Q: The target is ferrous iron transport protein A from Clostridiaceae, with this sequence: MKTLANLKPGQHGVVRELTAEGAVKQRFLDMGITRGVTITLERRAPFGDPLAVRLRGYSLSLRKDEAQKICLEDWT

The starting binder is a nanobody, numbered sequentially along its chain: QVQLQESGGGLVQPGGSLRLSCAASGSISRFNVLGWYRQPPGKQREWVATIFRGGQTEYADSVKGRFAISRDNAKNTVYLQMNDLKPEDTAVYYCNAIRGDRDSWGQGTQVTVSS

Structure prediction before any mutation:
Amino acid sequence: MKTLANLKPGQHGVVRELTAEGAVKQRFLDMGITRGVTITLERRAPFGDPLAVRLRGYSLSLRKDEAQKICLEDWT
Amino acid sequence: QVQLQESGGGLVQPGGSLRLSCAASGSISRFNVLGWYRQPPGKQREWVATIFRGGQTEYADSVKGRFAISRDNAKNTVYLQMNDLKPEDTAVYYCNAIRGDRDSWGQGTQVTVSS
């Protein structure tokens, strides 16, 4: 299963499924991370965490363990 | 559906400050993502700043450290504090509210940074 955590900088994919539960899943939804949205990995901090991602025209930071719970399709 | 109205734009000298306000016709607590975008003269609209329902904020690199986004849910208002303004910040500034995959936009307020 390819996740947002598996992208290299510059790659993007479309959110297929969120495997997070409870409060973590609600936080993704609150940040606009919903099924069908295109997410691009812009960069990683020096130790691979956090990740800077872009969606819906804006950017936000995610921890690697959060990004592992965002499953993607149509990866390039 | 919420209506958004921006205010607080104007003419300011380089190095100056402005605070933009975006008043919503309804509760902003229901919106997942609130933000500011801008359209410089002759350019496409670009993202400036975002505040999420949980309070996390994000900024475009060009404004980081100079601009601060905030929200007042009791007043249904989103703010953009702009400090150390530069001529490159000249643009029409738009407020944006997102719920799910739907969004609402204001009409914009002009900010001009010139001596």

A: All structures and binding effects here are computed, not measured.

Q: The first step is F52V. Binder Phe52, in CDR2, rests against target Met31, Tyr58 and Leu60. Is the edit neutral for predicted binding?

A: Yes, roughly neutral, and the starting design remains the baseline. Valine makes no steady target contact, which suggests that the ring's contacts are dispensable in this design.

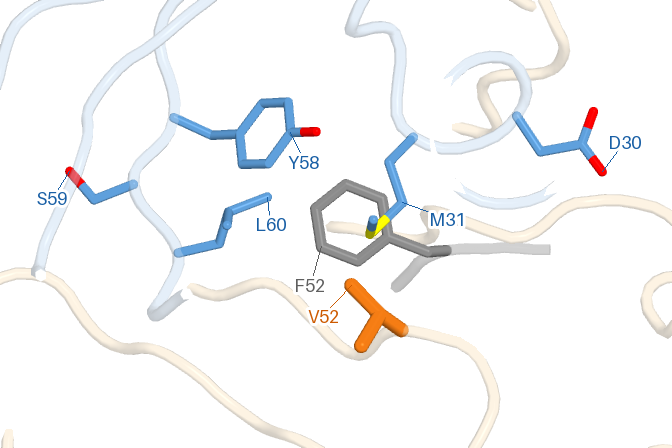
F52V near target Met31, Tyr58 and Leu60, with the old side chain gray, the new one orange and target residues blue. These views use one predicted model apiece and draw its polar contacts as dashes; the text goes by what most predictions agree on, which may be fewer bonds.

Q: Next is N32R/T50W. Binder Asn32, in CDR1, leans on target Asp30, and Thr50, in CDR2, grazes target Tyr58. Does the pair compromise predicted binding?

A: Yes, it does, and is dropped. No reliable binding arrangement emerges. Both side chains grow, so crowding is plausible, but neither can be singled out.

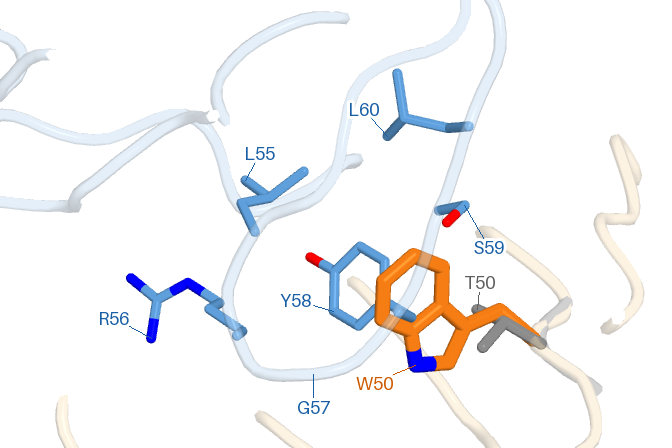
T50W laid onto the earlier pose, near target Arg56, Tyr58 and Leu60.

Q: F52L/E58Y replaces binder Phe52 along with Glu58, a CDR2 residue that touches target Leu60 and hydrogen-bonds to the backbone of target Ser61. Is this a weaker predicted binder?

A: Yes, weaker, so the baseline stays. Its placement is uncertain. Tyrosine cannot reproduce a carboxylate's bonding, which may matter, but the leucine could also be responsible.

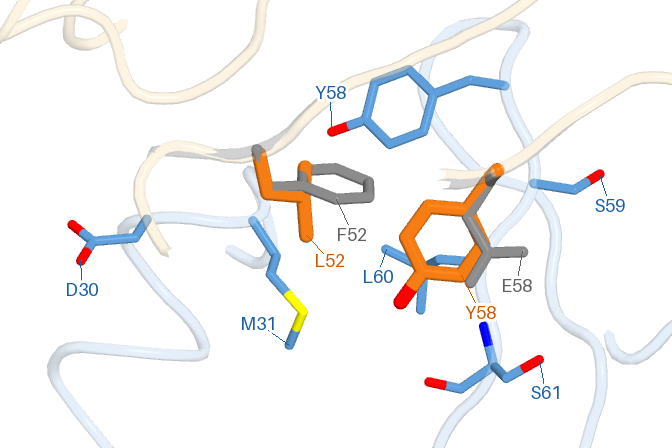
F52L/E58Y laid onto the earlier pose, near target Met31, Tyr58, Leu60 and Ser61.

Q: N32S/F52M/D101Y changes binder Asn32 and Phe52 again, plus Asp101 in CDR3, which brushes target Arg56. Does it gain or lose predicted affinity?

A: It loses predicted affinity and is set aside. With three edits and no trustworthy structure, the cause stays open.

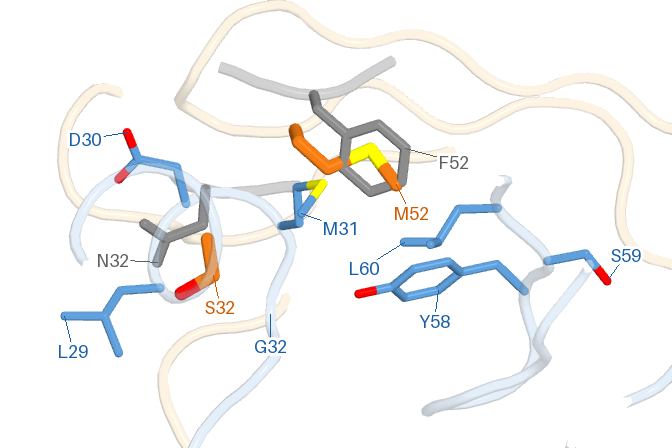
N32S/F52M near target Asp30, Met31, Tyr58 and Leu60.

Q: F52W alone enlarges the binder ring lying against target Met31, Tyr58 and Leu60. Which way does predicted binding move?

A: Downward, and the edit is not kept. The complex is poorly defined. Since valine is tolerated here, the site may accept a smaller side chain more readily than a larger one.

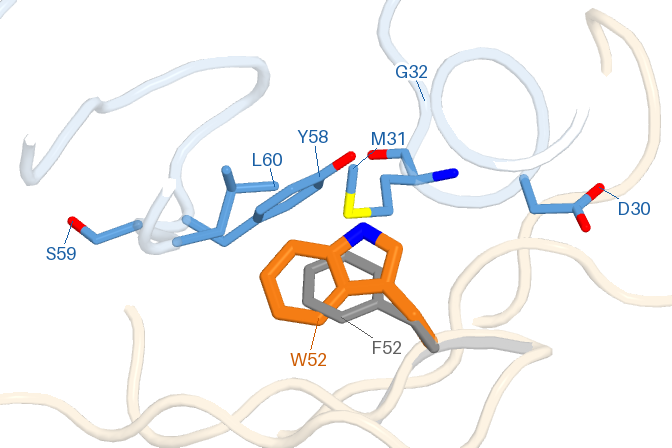
F52W laid onto the earlier pose, near target Met31, Tyr58 and Leu60.

Q: T50Y/F52M alters two binder residues beside target Tyr58, one grazing it and one resting on it. Is it likely to gain or lose affinity?

A: Likely to lose it, so the baseline holds. Again no dependable pose appears. Both variants with an aromatic at binder position 50 fare worse, hinting at limited room, though each includes another edit.

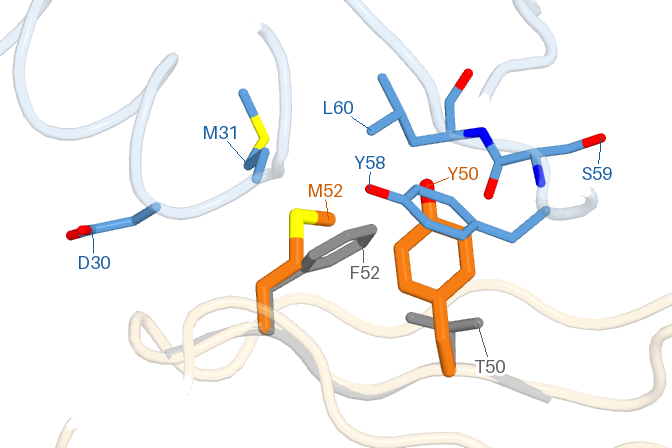
T50Y/F52M laid onto the earlier pose, near target Met31, Tyr58 and Leu60.

Q: In R53G/R102Y, binder Arg53 of CDR2 starts out salt-bridged to target Asp30, while Arg102 of CDR3 has no steady contact. Is this pair neutral in the predictions?

A: No, it is strongly beneficial and becomes the baseline. Gly53 forms a backbone-to-backbone hydrogen bond with target Asp30, while Tyr102 has no lasting contact.

The binder also shifts. Its Asp101 gains a salt bridge to target Arg35, and its Asn32 meets target Leu29, while its Val33, Trp47 and Glu58 leave target Tyr58, Ser59 and Leu60, respectively. Removing the long side chain at 53 may let the backbones approach, although this step cannot separate the two edits.

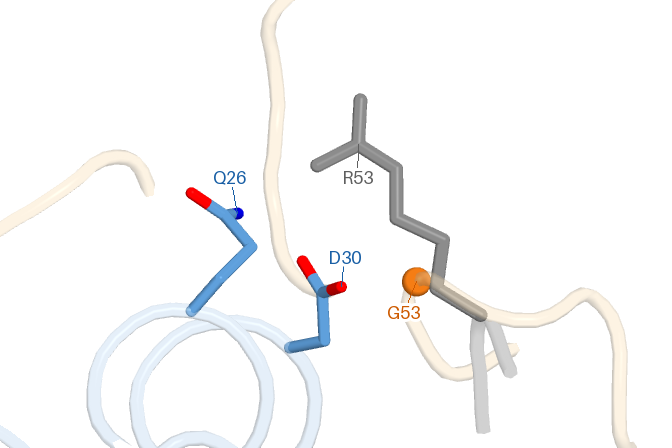
R53G near target Gln26 and Asp30.

Q: Now F52Y/G100W/D101G. Binder Phe52 still touches target Met31, Tyr58 and Leu60. In CDR3, Gly100 skims target Thr34, and Asp101 holds target Arg35 through packing, a salt bridge and a backbone hydrogen bond. Does this compromise predicted binding?

A: Yes, severely, and it is discarded. The binder moves, with Tyr52 hydrogen-bonding to target Glu17, Lys25 and Arg35. Trp100 finds no stable partner, Gly101 only grazes target Met1, and the hydrogen bonds to target Asp30 vanish. The new bonds apparently cannot replace the old set.

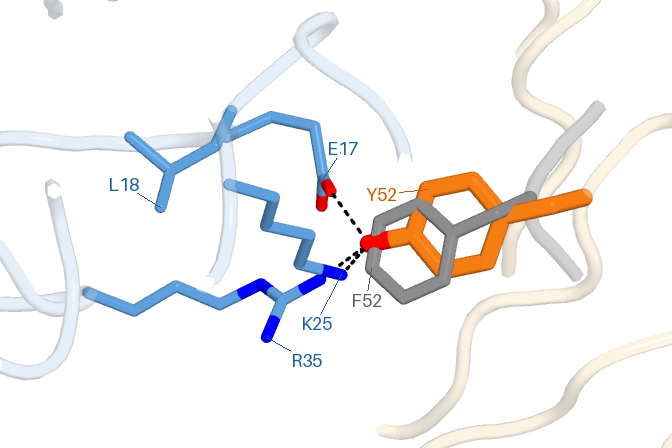
F52Y with the old binder laid onto the new pose, near target Glu17, Lys25 and Arg35.

Q: T50Q/F52W/D101Q edits binder Thr50, lightly touching target Tyr58, Phe52 on its hydrophobic patch, and Asp101, paired with target Arg35. Is the predicted binding weaker?

A: Much weaker, so nothing carries forward. No pose is convincing. Glutamine at 101 removes the charge facing target Arg35, and tryptophan at 52 already fares poorly alone, so either could contribute.

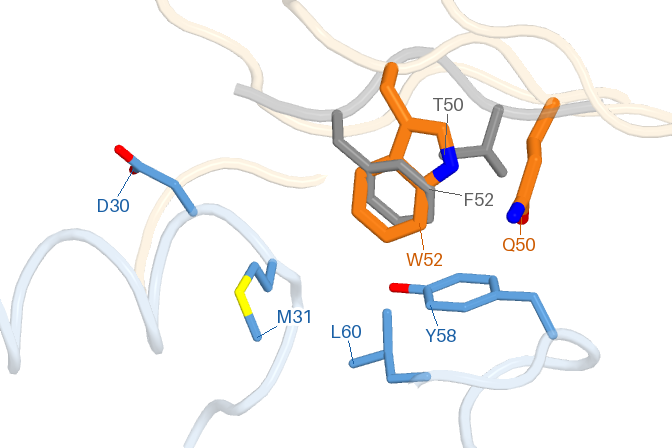
T50Q/F52W near target Met31, Tyr58 and Leu60.

Q: D101T changes only the binder aspartate that grips target Arg35. Does predicted affinity rise or fall?

A: It falls sharply, and Asp101 stays. Threonine makes no steady contact. Binder Gly53 loses its bond to target Asp30, and binder Asp103 its salt bridge to target Arg56. Some of the starting design's packing returns, including binder Val33 against target Tyr58. The acid at 101 therefore seems to anchor the wider arrangement.

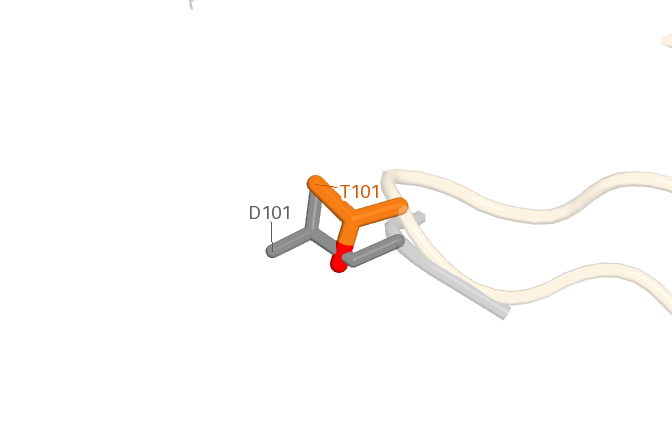
D101T with the old binder laid onto the new pose, and no target residue close enough to draw.

Q: G100D gives a side chain to the binder glycine that skims target Thr34. In which direction does predicted binding go?

A: Upward, and this is the new baseline. Asp100 only lightly touches target Leu29 and Thr34, so the contacts do not explain the gain. Replacing glycine might steady the loop, or extra negative charge might suit the target's arginines.

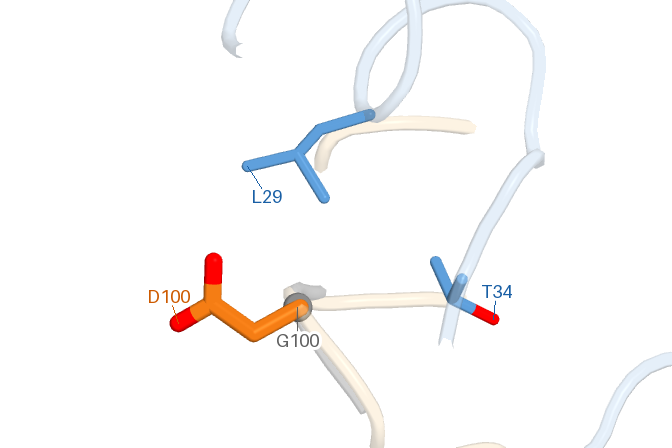
G100D near target Leu29 and Thr34.

Q: V33P/D101T replaces binder Val33, which sits against target Met31 from CDR1, and Asp101, which contacts target Arg35 and bonds to its backbone. Is a gain or loss of affinity likely?

A: A large loss is likely, and the pair is dropped. Pro33 touches target Met31 and Gly32, but Thr101 hardly reaches target Arg35, and binder Asn32 lets go of target Leu29 and Asp30. D101T is costly alone, so this says little about proline.

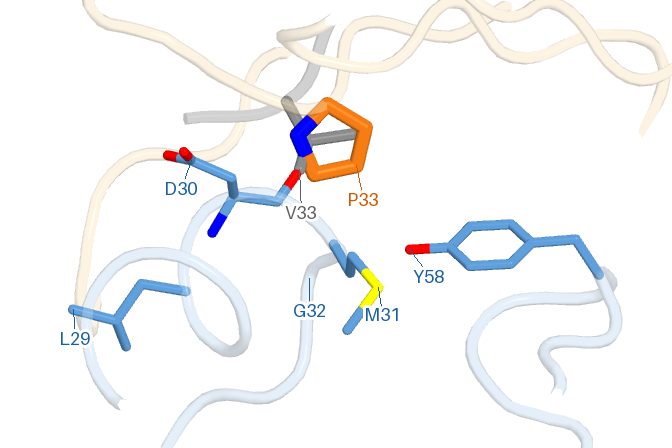
V33P near target Asp30, Met31 and Gly32.

Q: V33P/F52L changes two binder residues touching target Met31, with Phe52 also reaching target Tyr58 and Leu60. Is it neutral for predicted binding?

A: No, it is very detrimental, and the baseline stands. The binder has no well-defined placement. Reshaping both residues may leave too little hydrophobic contact, but there is no reliable structure to confirm that.

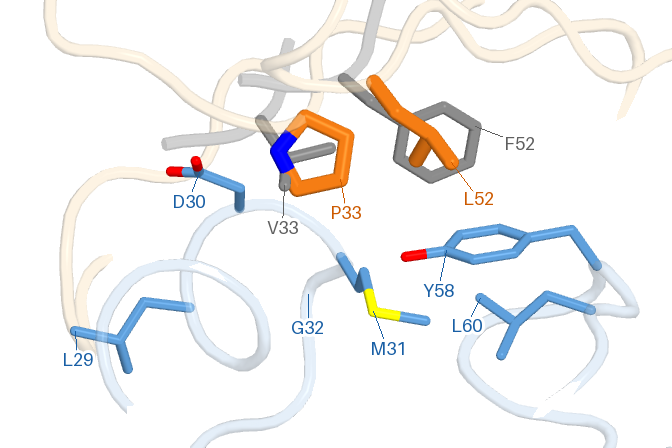
V33P/F52L near target Met31, Gly32, Tyr58 and Leu60.

Q: D101E lengthens the binder acid beside target Arg35 by one carbon. Does that compromise predicted binding?

A: No, it about matches the baseline, which keeps aspartate. Glu101 retains the backbone hydrogen bond, forms a salt bridge with target Arg35 and touches target Thr34. Set beside the threonine result, this suggests that charge matters more than exact length.

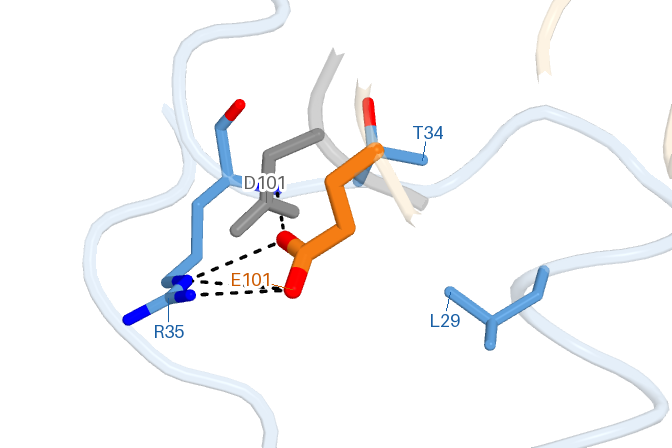
D101E near target Leu29, Thr34 and Arg35.

Q: V33T swaps a methyl for a hydroxyl where binder Val33 meets target Met31. Does that make a weaker predicted binder?

A: Yes, far weaker, and it is not adopted. No credible pose is found. Threonine has nearly valine's shape, so the likely problem is a polar group against a hydrophobic surface.

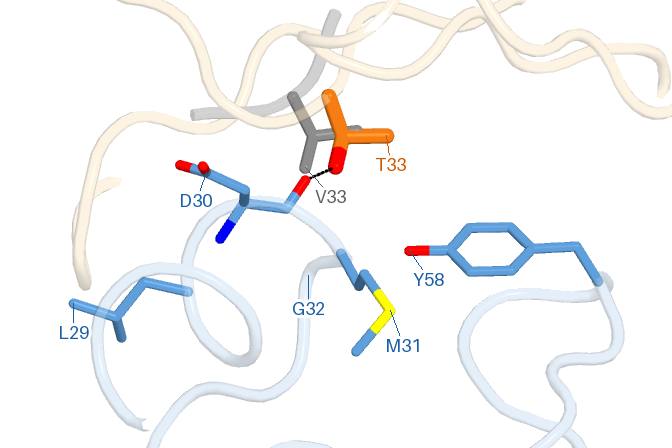
V33T near target Asp30, Met31 and Tyr58.

Q: V33P/F52L/E58L revisits binder Val33, on target Met31, and Phe52, on target Met31, Tyr58 and Leu60. It also replaces binder Glu58, which now lacks a steady contact. Is predicted affinity gained or lost?

A: It is gained, and all three edits enter the baseline. Pro33 lies against target Asp30, Met31 and Gly32, and Leu52 against target Met31 and Tyr58. Binder Leu58 and Thr50 both settle on target Tyr58, while binder Asn32 releases target Leu29 and Asp30.

V33P/F52L alone fares far worse, so E58L makes the difference in this combination. Leucine probably completes a hydrophobic cluster around the target's tyrosine that glutamate cannot.

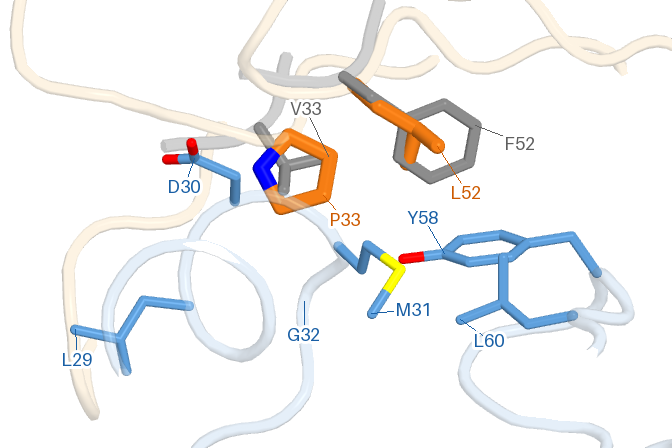
V33P/F52L near target Asp30, Met31, Gly32 and Tyr58.

Q: Consider L52I/I98L/D103S. Binder Leu52 touches target Met31 and Tyr58. In CDR3, Ile98 rests against target Arg56, and Asp103 forms a salt bridge with it. Which way does predicted binding shift?

A: Steeply downward, leaving the baseline in place. The pose becomes uncertain. Serine cannot form the salt bridge, and the altered branching at 52 and 98 could disturb packing, but these effects cannot be separated.

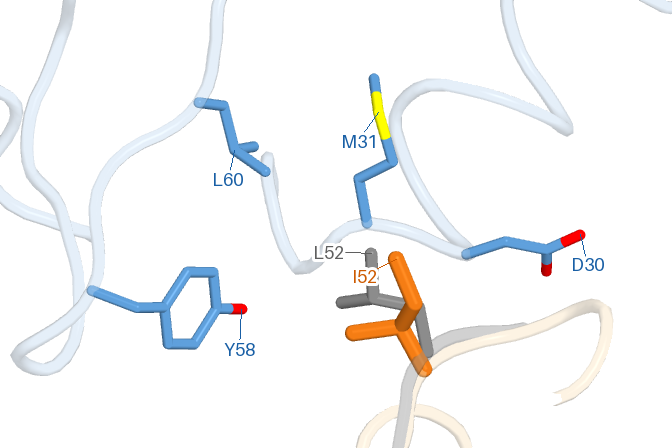
L52I near target Met31, Tyr58 and Leu60.

Q: G53R restores arginine where binder Gly53 bonds backbone to backbone with target Asp30. Is it likely to gain or lose affinity?

A: Likely to lose a great deal, so glycine stays. Arg53 regains its salt bridge to target Asp30, and binder Asn32 touches that residue too. However, the backbone bond disappears and binder Leu52 leaves target Tyr58. A close backbone fit seems worth more than this charge pair, which supports a role for R53G in the earlier gain.

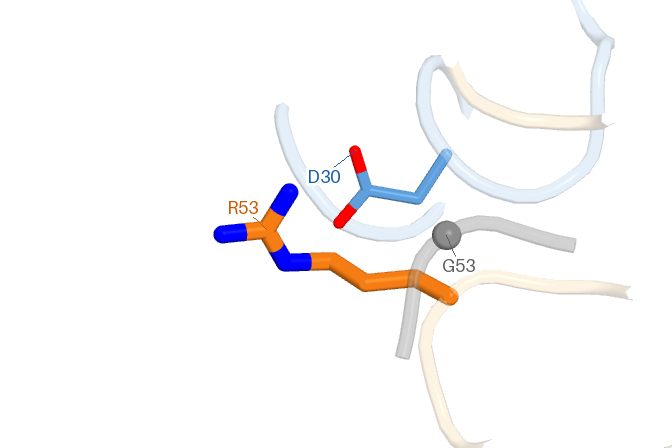
G53R beside target Asp30.

Q: Which design comes out best overall?

A: The one carrying V33P/F52L/R53G/E58L/G100D/R102Y. It is predicted to bind far better than the start, with a confidently modelled interface. Its sequence is: QVQLQESGGGLVQPGGSLRLSCAASGSISRFNPLGWYRQPPGKQREWVATILGGGQTLYADSVKGRFAISRDNAKNTVYLQMNDLKPEDTAVYYCNAIRDDYDSWGQGTQVTVSS

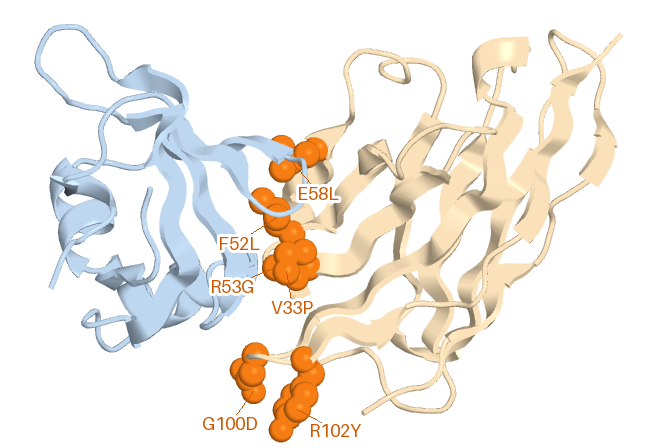
The final complex, with the target pale blue, the binder pale orange and side chains that differ from the start as orange spheres.

Q: What does this target want from a binder?

A: Around target Met31 and Tyr58, the predictions favor a compact, largely nonpolar surface, supplied by binder Pro33, Trp47, Thr50, Leu52 and Leu58. The edits at 33, 52 and 58 work as a set. At binder position 53, glycine is favored, with its backbone bonded to target Asp30.

Toward the target's arginines, the predictions favor acids. Binder position 101 takes aspartate or glutamate against target Arg35. Binder Asp103 pairs with target Arg56, which binder Ile98 also touches and whose backbone bonds to framework Tyr37, though these three are not tested individually. Binder Asp100 improves on glycine and, in the final model, bonds through its backbone to target Thr34.

The predictions disfavor threonine at binder position 33, tryptophan at 52, arginine at 53 and loss of the acid at 101. Aromatics at 50 also look unpromising, although that evidence comes only from combined edits.